# Shaping an antibody Fv against phosphoribosyl-ATP pyrophosphatase

The target is a phosphoribosyl-ATP pyrophosphatase from Euryarchaeota, an enzyme of histidine biosynthesis.

Target sequence: MILDELYDVLMDRKINPKEGSYTSKLLYHQKGVNKILEKLGEECVELILAVKDGKREEIVYETADLVYHLLVLLVKLDIKLEEIWKELERRRK

Starting antibody Fv: VH: EVKLQESGGGLVQPGGSMKLSCVASGFEFDDNAMSWVRQSPEKGLEWVAEIDISESGYATHYAESVKGKFIISRDDSKSRLYLQMNSLRAEDTGIYYCVLKPVFEKYEQYWGQGTSVTVSS VL: DIQLTQSPAFMAASPGEKVTITCSVSSSIRTRPLHWYQQKSETSPKPWIYGTEFLASGVPVRFSGSGSGTSYSLTISSMEAEDAATYYCQQSRYYPRTFGGGTKLEIK

Predicted starting complex, target first:
């Protein structure tokens, strides 16, 4: 629902790049996919620190940021969000 | 083309009240958090208040200097942001800017041109 | 409250000179969004750099931003006359949102 909506917006920033868009700048960064990987690493560290601090609001904030960057990665690699759902459903068995 | 137009400023005596308005166009107003930022020669840029979207219950946040004096509100049907300012003092003098921050995307912020508020006897 | 301290408060640079303006943050905002604004006389502040390192629309590539934790900077690789302005940093991680005191940059 909200993740599908977010994915579609991020994909639009790939197909129709927009000057000033953070998403478009990540998708077309001169470092390629490595820039997105750097951001994922940073967001993981921020989430870990938020958990160690025991602050619920910060944990929610950093989790949302991590999810955002994961979706940017999927868009960069042309992996559809439904492929993730299919793998998760396979694991329910 | 995002457009933000502030109005309602002017001269007011200490202890008085004033309501600022910001009209917004060129975007989906109800998808955006909105804030007020003020500027004075003595204090520079100062964040004043912020109001979130309906999905968050219109959560509000205030600078300590204005808590209990100012009330931020929005009318999504009219694409308007408001700031009700009460118990005004000389230190509330400045230019007040309407600022937009998109919720769904990490875009740069957008600023209006400002409206001037002078609190003087 | 997170205090932002800009350094220097004033500086002048010759055309072509490298300029660095710093913003020190009283508590770590890690790699969280620190923003820079440019303001020229009698105009509203303009977004200049957002998310520490990303240039806003229309900003010349001679500008860059970097930093993490408690130390952030705005750099101009080669000063031009049009870059003379006041620059402000802002943190948007914690409430209340806070701004630096500004750095007035003049051309020599």

The site combines a loop, target E19 to S21, with helices bearing Y22, the lysines K25, K35 and K39, and an acidic patch that includes E42, E43, E46, E58, E62 and D65. HC and LC mark the binder's heavy and light chains, each numbered sequentially. All structures and binding outcomes here are predictions, with no measurements behind them. Each design is compared with its parent, the best so far.

## 1. HC Y107K

HC Y107K is predicted to be severely damaging. This CDR-H3 tyrosine makes no persistent target contact, yet with lysine the complex cannot be placed reliably. Repulsion from nearby target R13 and K18 is one possible reason.

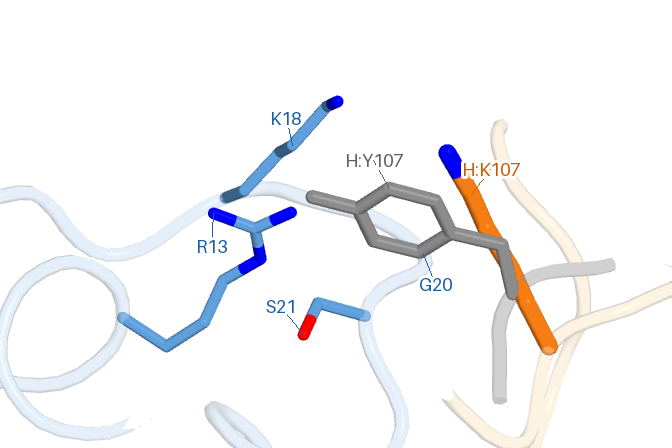
HC Y107K near target R13, K18, G20 and S21, with the old side chain gray, the new one orange and target residues blue. Dashes in these pictures mark polar contacts in a single prediction; the discussion ignores those that don't recur across predictions.

## 2. HC E105D, HC E108L, LC R30N and LC R32N

Together, HC E105D, HC E108L, LC R30N and LC R32N are strongly disfavored by the calculation. In the parent, HC E105 pairs with target R13 and HC E108 grazes G20, while LC R30 forms a salt bridge with target E46, and LC R32 with E43, E62 and D65. Neutralizing both CDR-L1 arginines may be costly, but no dependable pose emerges and no change is isolated.

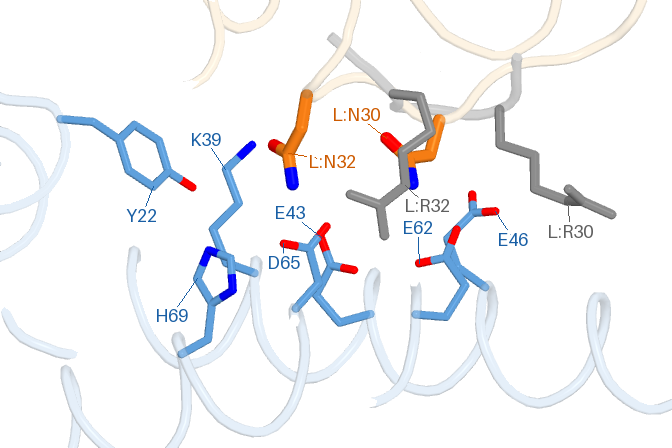
LC R32N and R30N laid onto the parent's pose, near target K39, E43, E46, E62 and D65.

## 3. LC Y50I

LC Y50I is predicted to be tolerated, with no real gain. The framework tyrosine lies against target Y22 and K25 and hydrogen-bonds to the backbone of G20 and Y22, which isoleucine only brushes. Elsewhere, salt bridges give way to hydrogen bonds. The tyrosine's own hydrogen bonds seem dispensable, and the parent stays.

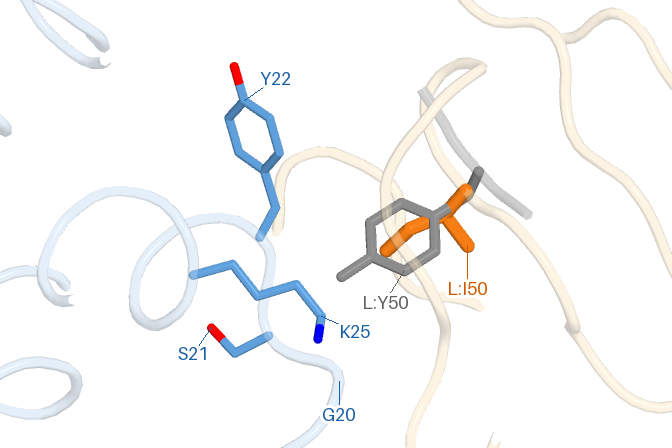
LC Y50I beside target G20, S21, Y22 and K25.

## 4. LC E53F, L55P and S57P

The calculation strongly disfavors LC E53F, L55P and S57P in combination. In the parent's CDR-L2, E53 pairs with target K35 and K39, the L55 backbone bonds to target K25, and S57 touches target E19. The variant has no reliable placement, perhaps because the charge is gone or the prolines constrain the loop.

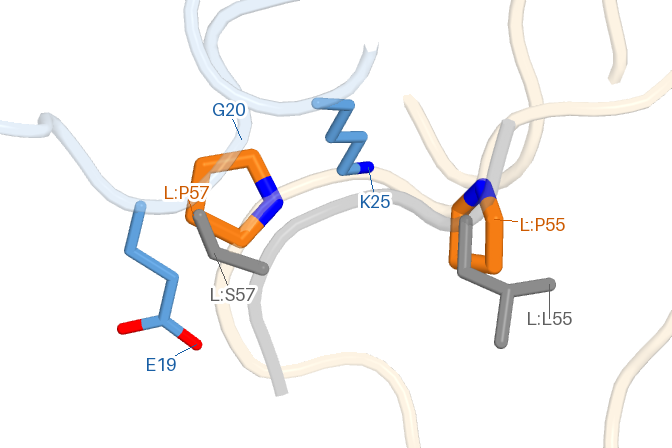
LC S57P and L55P near target E19, G20 and K25.

## 5. LC F54V

LC F54V is predicted to be neutral. The CDR-L2 phenylalanine covers target Y22, K25, L26 and K39, whereas valine reaches only Y22, and LC Y94 picks up target E58. The ring's wider footprint apparently adds little, but the parent is retained.

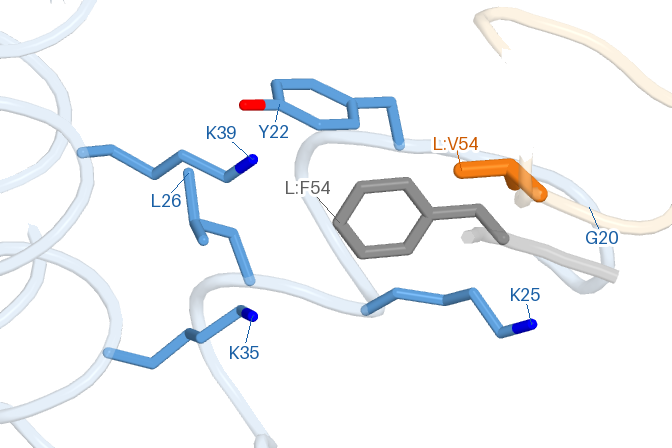
LC F54V among target Y22, K25, L26 and K39.

## 6. LC Y50F

LC Y50F is favored by the calculation and becomes the parent. Removing the hydroxyl sacrifices the hydrogen bonds to the target backbone, while the ring rests against G20, Y22 and K25. Those bonds may not repay the cost of stripping water from the hydroxyl.

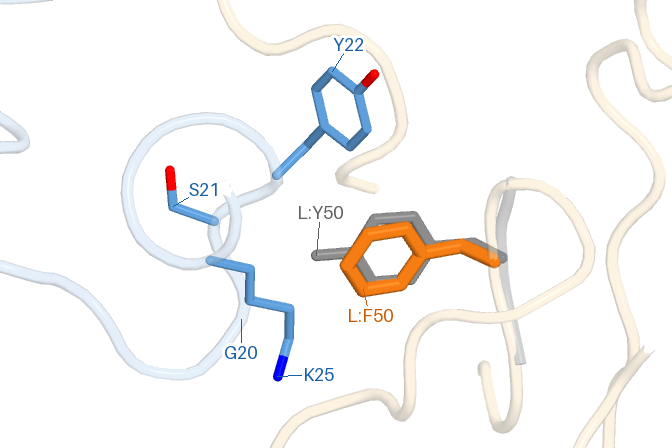
LC Y50F against target G20, S21, Y22 and K25.

## 7. HC F104L, HC E105D, LC R30K and LC R32N

The set HC F104L, HC E105D, LC R30K and LC R32N is predicted to be advantageous and is carried forward. HC L104 touches only target E5, where phenylalanine also reached I2, L6 and V9. The shorter HC D105 keeps the links to target R13 and S21 and adds a hydrogen bond to T23, while HC K106 gains a backbone bond to target Y22.

LC K30 still touches target E46, but both arginines' salt bridges disappear and LC N32 makes only glancing contact. A closer fit of CDR-H3 may compensate, though no single change can take credit. HC E105D and LC R32N also appeared in design 2, so their company matters.

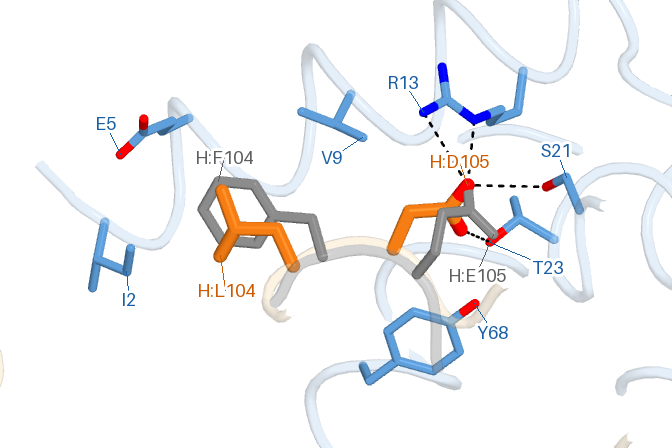
HC E105D and F104L near target I2, E5, V9, R13, S21 and T23.

## 8. HC L104Q

HC L104Q is predicted to be damaging. Leucine leans on target E5, but glutamine finds no lasting partner, and HC D105 and Y107 lose packing against target R13 and G20 respectively. A nonpolar side chain probably seats this part of CDR-H3 better.

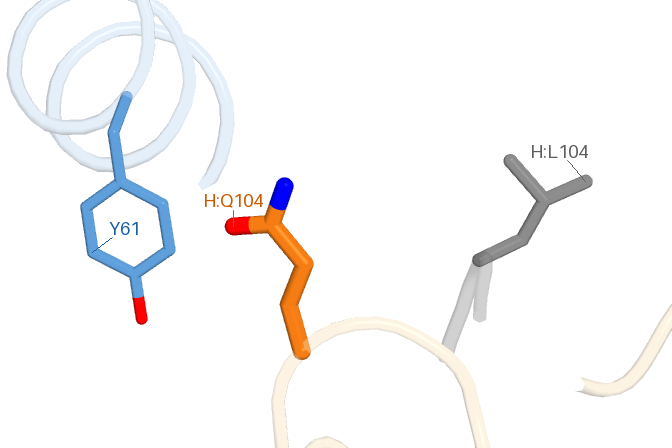
HC L104Q near target Y61, with the parent laid onto the new pose.

## 9. HC D105T, HC Y107D, LC N32S and LC F50P

Combining HC D105T, HC Y107D, LC N32S and LC F50P is disfavored by the calculation. HC T105 gives up the aspartate's salt bridge and hydrogen bonds, although HC D107 now pairs with target R13 and K18. Neither LC S32 nor LC P50 holds any contact. The new charge pairs may not make up for losing the ring against target G20 to Y22, but the effects cannot be separated.

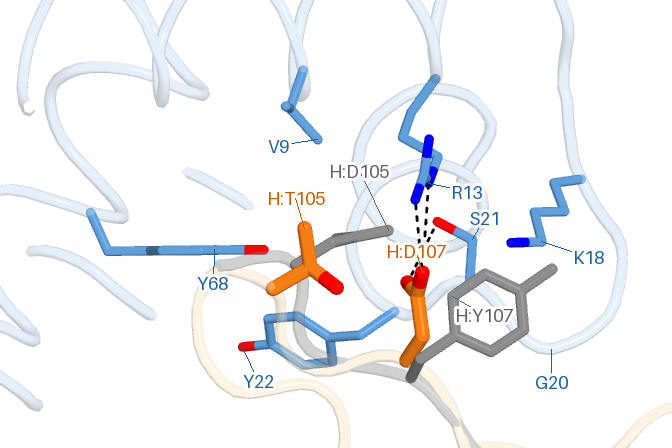
HC Y107D and D105T near target R13, K18, G20, S21 and Y22.

## 10. LC F50Y

The reversal LC F50Y is predicted to be severely damaging. Tyrosine restores the hydrogen bonds to the backbone of target G20 and Y22, but loses packing with S21 and K25, and HC E108 loses its backbone bond to target G20. As in design 6, the plain ring is preferred, possibly because the hydroxyl shifts how the target loop sits.

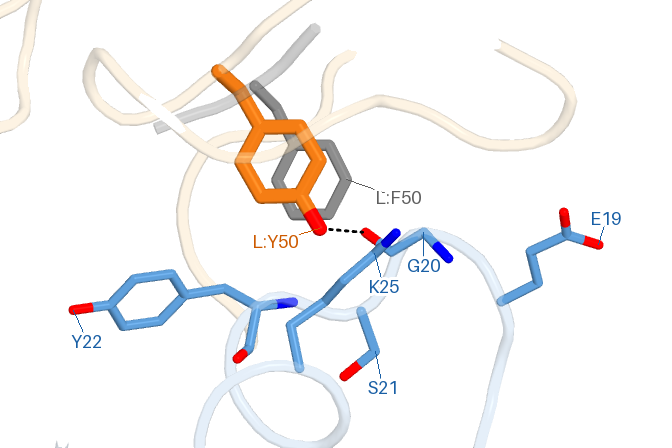
LC F50Y beside target E19, G20, S21, Y22 and K25.

## 11. HC E108R

The calculation disfavors HC E108R. The CDR-H3 glutamate lies against target G20, bonded backbone to backbone, while arginine merely skims K18 to S21. HC D105 also loses its hydrogen bonds to target S21 and T23. A positive charge near target K18 may unsettle the loop.

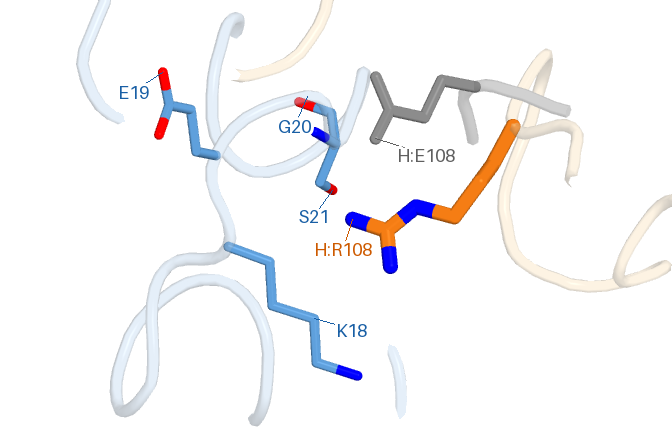
HC E108R near target K18, E19, G20 and S21.

## 12. HC E108K

HC E108K is strongly disfavored by the calculation. Lysine trades the target G20 contact for a hydrogen bond to the E19 backbone, while HC D105 loses its bond to target T23 and HC K106 its backbone bond to target Y22. Both basic residues thus seem to disturb their CDR-H3 neighbors.

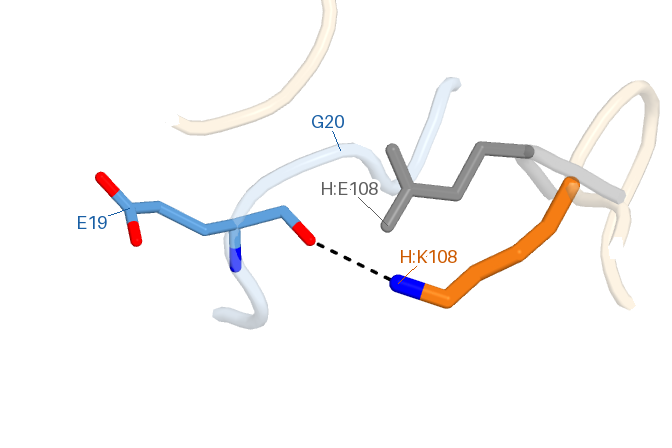
HC E108K beside target E19 and G20.

## 13. HC I53T, P102Y and E108F

HC I53T, P102Y and E108F are jointly predicted to be advantageous, giving a new parent. Neither position 53 in CDR-H2 nor 102 in CDR-H3 engages the target before or after, and F108 gives up the target G20 contact, which is evidently not essential. HC L104 now meets target L6 and Y68, while HC D105 loses its salt bridge to target R13. The benefit may come indirectly, through a reseated CDR-H3.

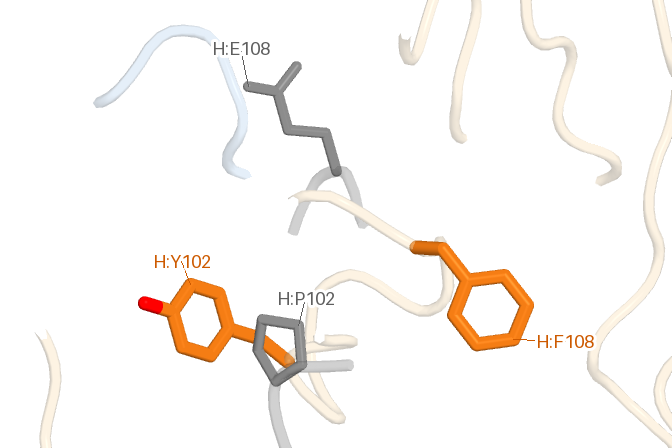
HC E108F and P102Y with the parent laid onto the new pose, and no target residue close enough to draw.

## 14. LC S92N

LC S92N is favored by the calculation and is kept. Neither serine nor asparagine at this CDR-L3 position contacts the target steadily, and HC K106 loses its salt bridge with target D65. The contacts do not explain the gain.

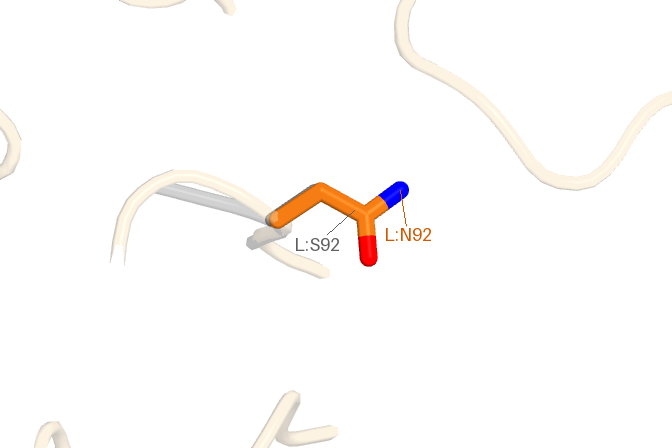
LC S92N, with no target residue close enough to draw.

## 15. LC N32S, F50W, S57N and Y94H

LC N32S, F50W, S57N and Y94H together are predicted to be severely damaging. In the parent, LC N32 and Y94 hydrogen-bond to target Y61 and E58 respectively, LC F50 fits against the target loop, and LC S57 grazes target E19. The variant's pose is uncertain, so crowding by tryptophan is only one candidate cause.

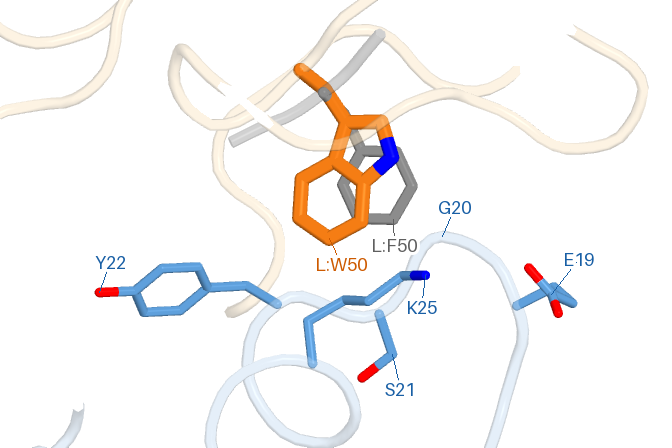
LC F50W near target E19, G20, S21, Y22 and K25.

## 16. HC D105P, LC F50Y, LC F54P and LC Y94F

The calculation strongly disfavors HC D105P with LC F50Y, F54P and Y94F. The changes remove groups that bond to the target Y22 backbone (HC D105) and E58 (LC Y94), and the ring covering target Y22, K25 and H29 (LC F54). No trustworthy pose results. LC F50Y was harmful alone in design 10, but the others may contribute.

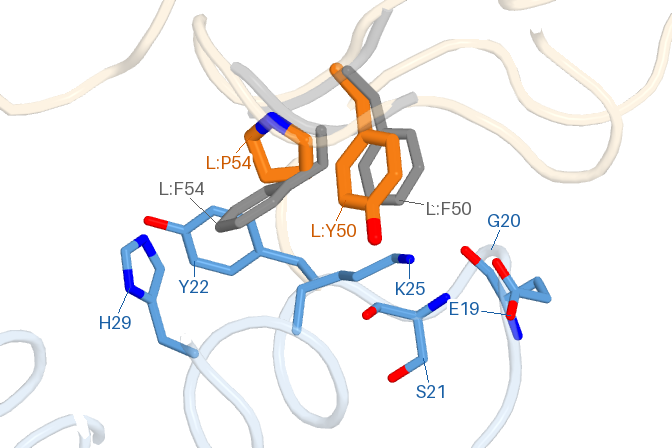
LC F50Y and F54P laid onto the parent's pose, near target G20, Y22, K25 and H29.

## What the target wants

Design 14 is the best overall, with a confidently modelled interface and a large predicted advantage over the start. It carries HC I53T, P102Y, F104L, E105D and E108F, and LC R30K, R32N, Y50F and S92N.

Final sequence: VH: EVKLQESGGGLVQPGGSMKLSCVASGFEFDDNAMSWVRQSPEKGLEWVAEIDTSESGYATHYAESVKGKFIISRDDSKSRLYLQMNSLRAEDTGIYYCVLKYVLDKYFQYWGQGTSVTVSS VL: DIQLTQSPAFMAASPGEKVTITCSVSSSIKTNPLHWYQQKSETSPKPWIFGTEFLASGVPVRFSGSGSGTSYSLTISSMEAEDAATYYCQQNRYYPRTFGGGTKLEIK

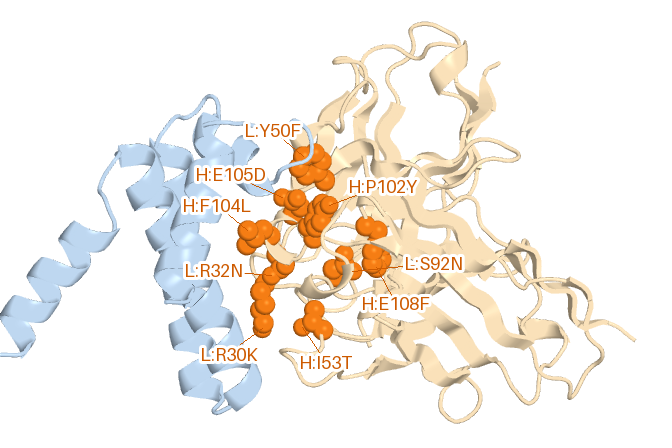
The final complex, with the target pale blue, the binder pale orange and side chains that differ from the start as orange spheres.

The predictions favor nonpolar cover around target Y22, supplied by LC F50, P33 and F54 and the aliphatic part of HC K106. Phenylalanine is the clear preference at LC 50, while LC 54 tolerated a smaller hydrophobe. In CDR-H3, they favor leucine at 104, facing target L6 and Y68, and retain D105 and Y107 as hydrogen-bond partners for the target backbone at Y22 and G20.

Around this core, the favored design matches charges: LC E53 with target K35, and LC R93 with target E58 and E62. LC K30 rests against target E46, and polar LC T31, N32 and Y94 bond to target E43, Y61 and E58 respectively. None of these is tested alone.

The predictions argue against tyrosine at LC 50, glutamine at HC 104 and positive charge at HC 107 or 108. Prolines introduced at contact positions fare poorly too, though always alongside other changes. Extra salt bridges or hydrogen bonds are not enough in themselves, since each favored step gives some up.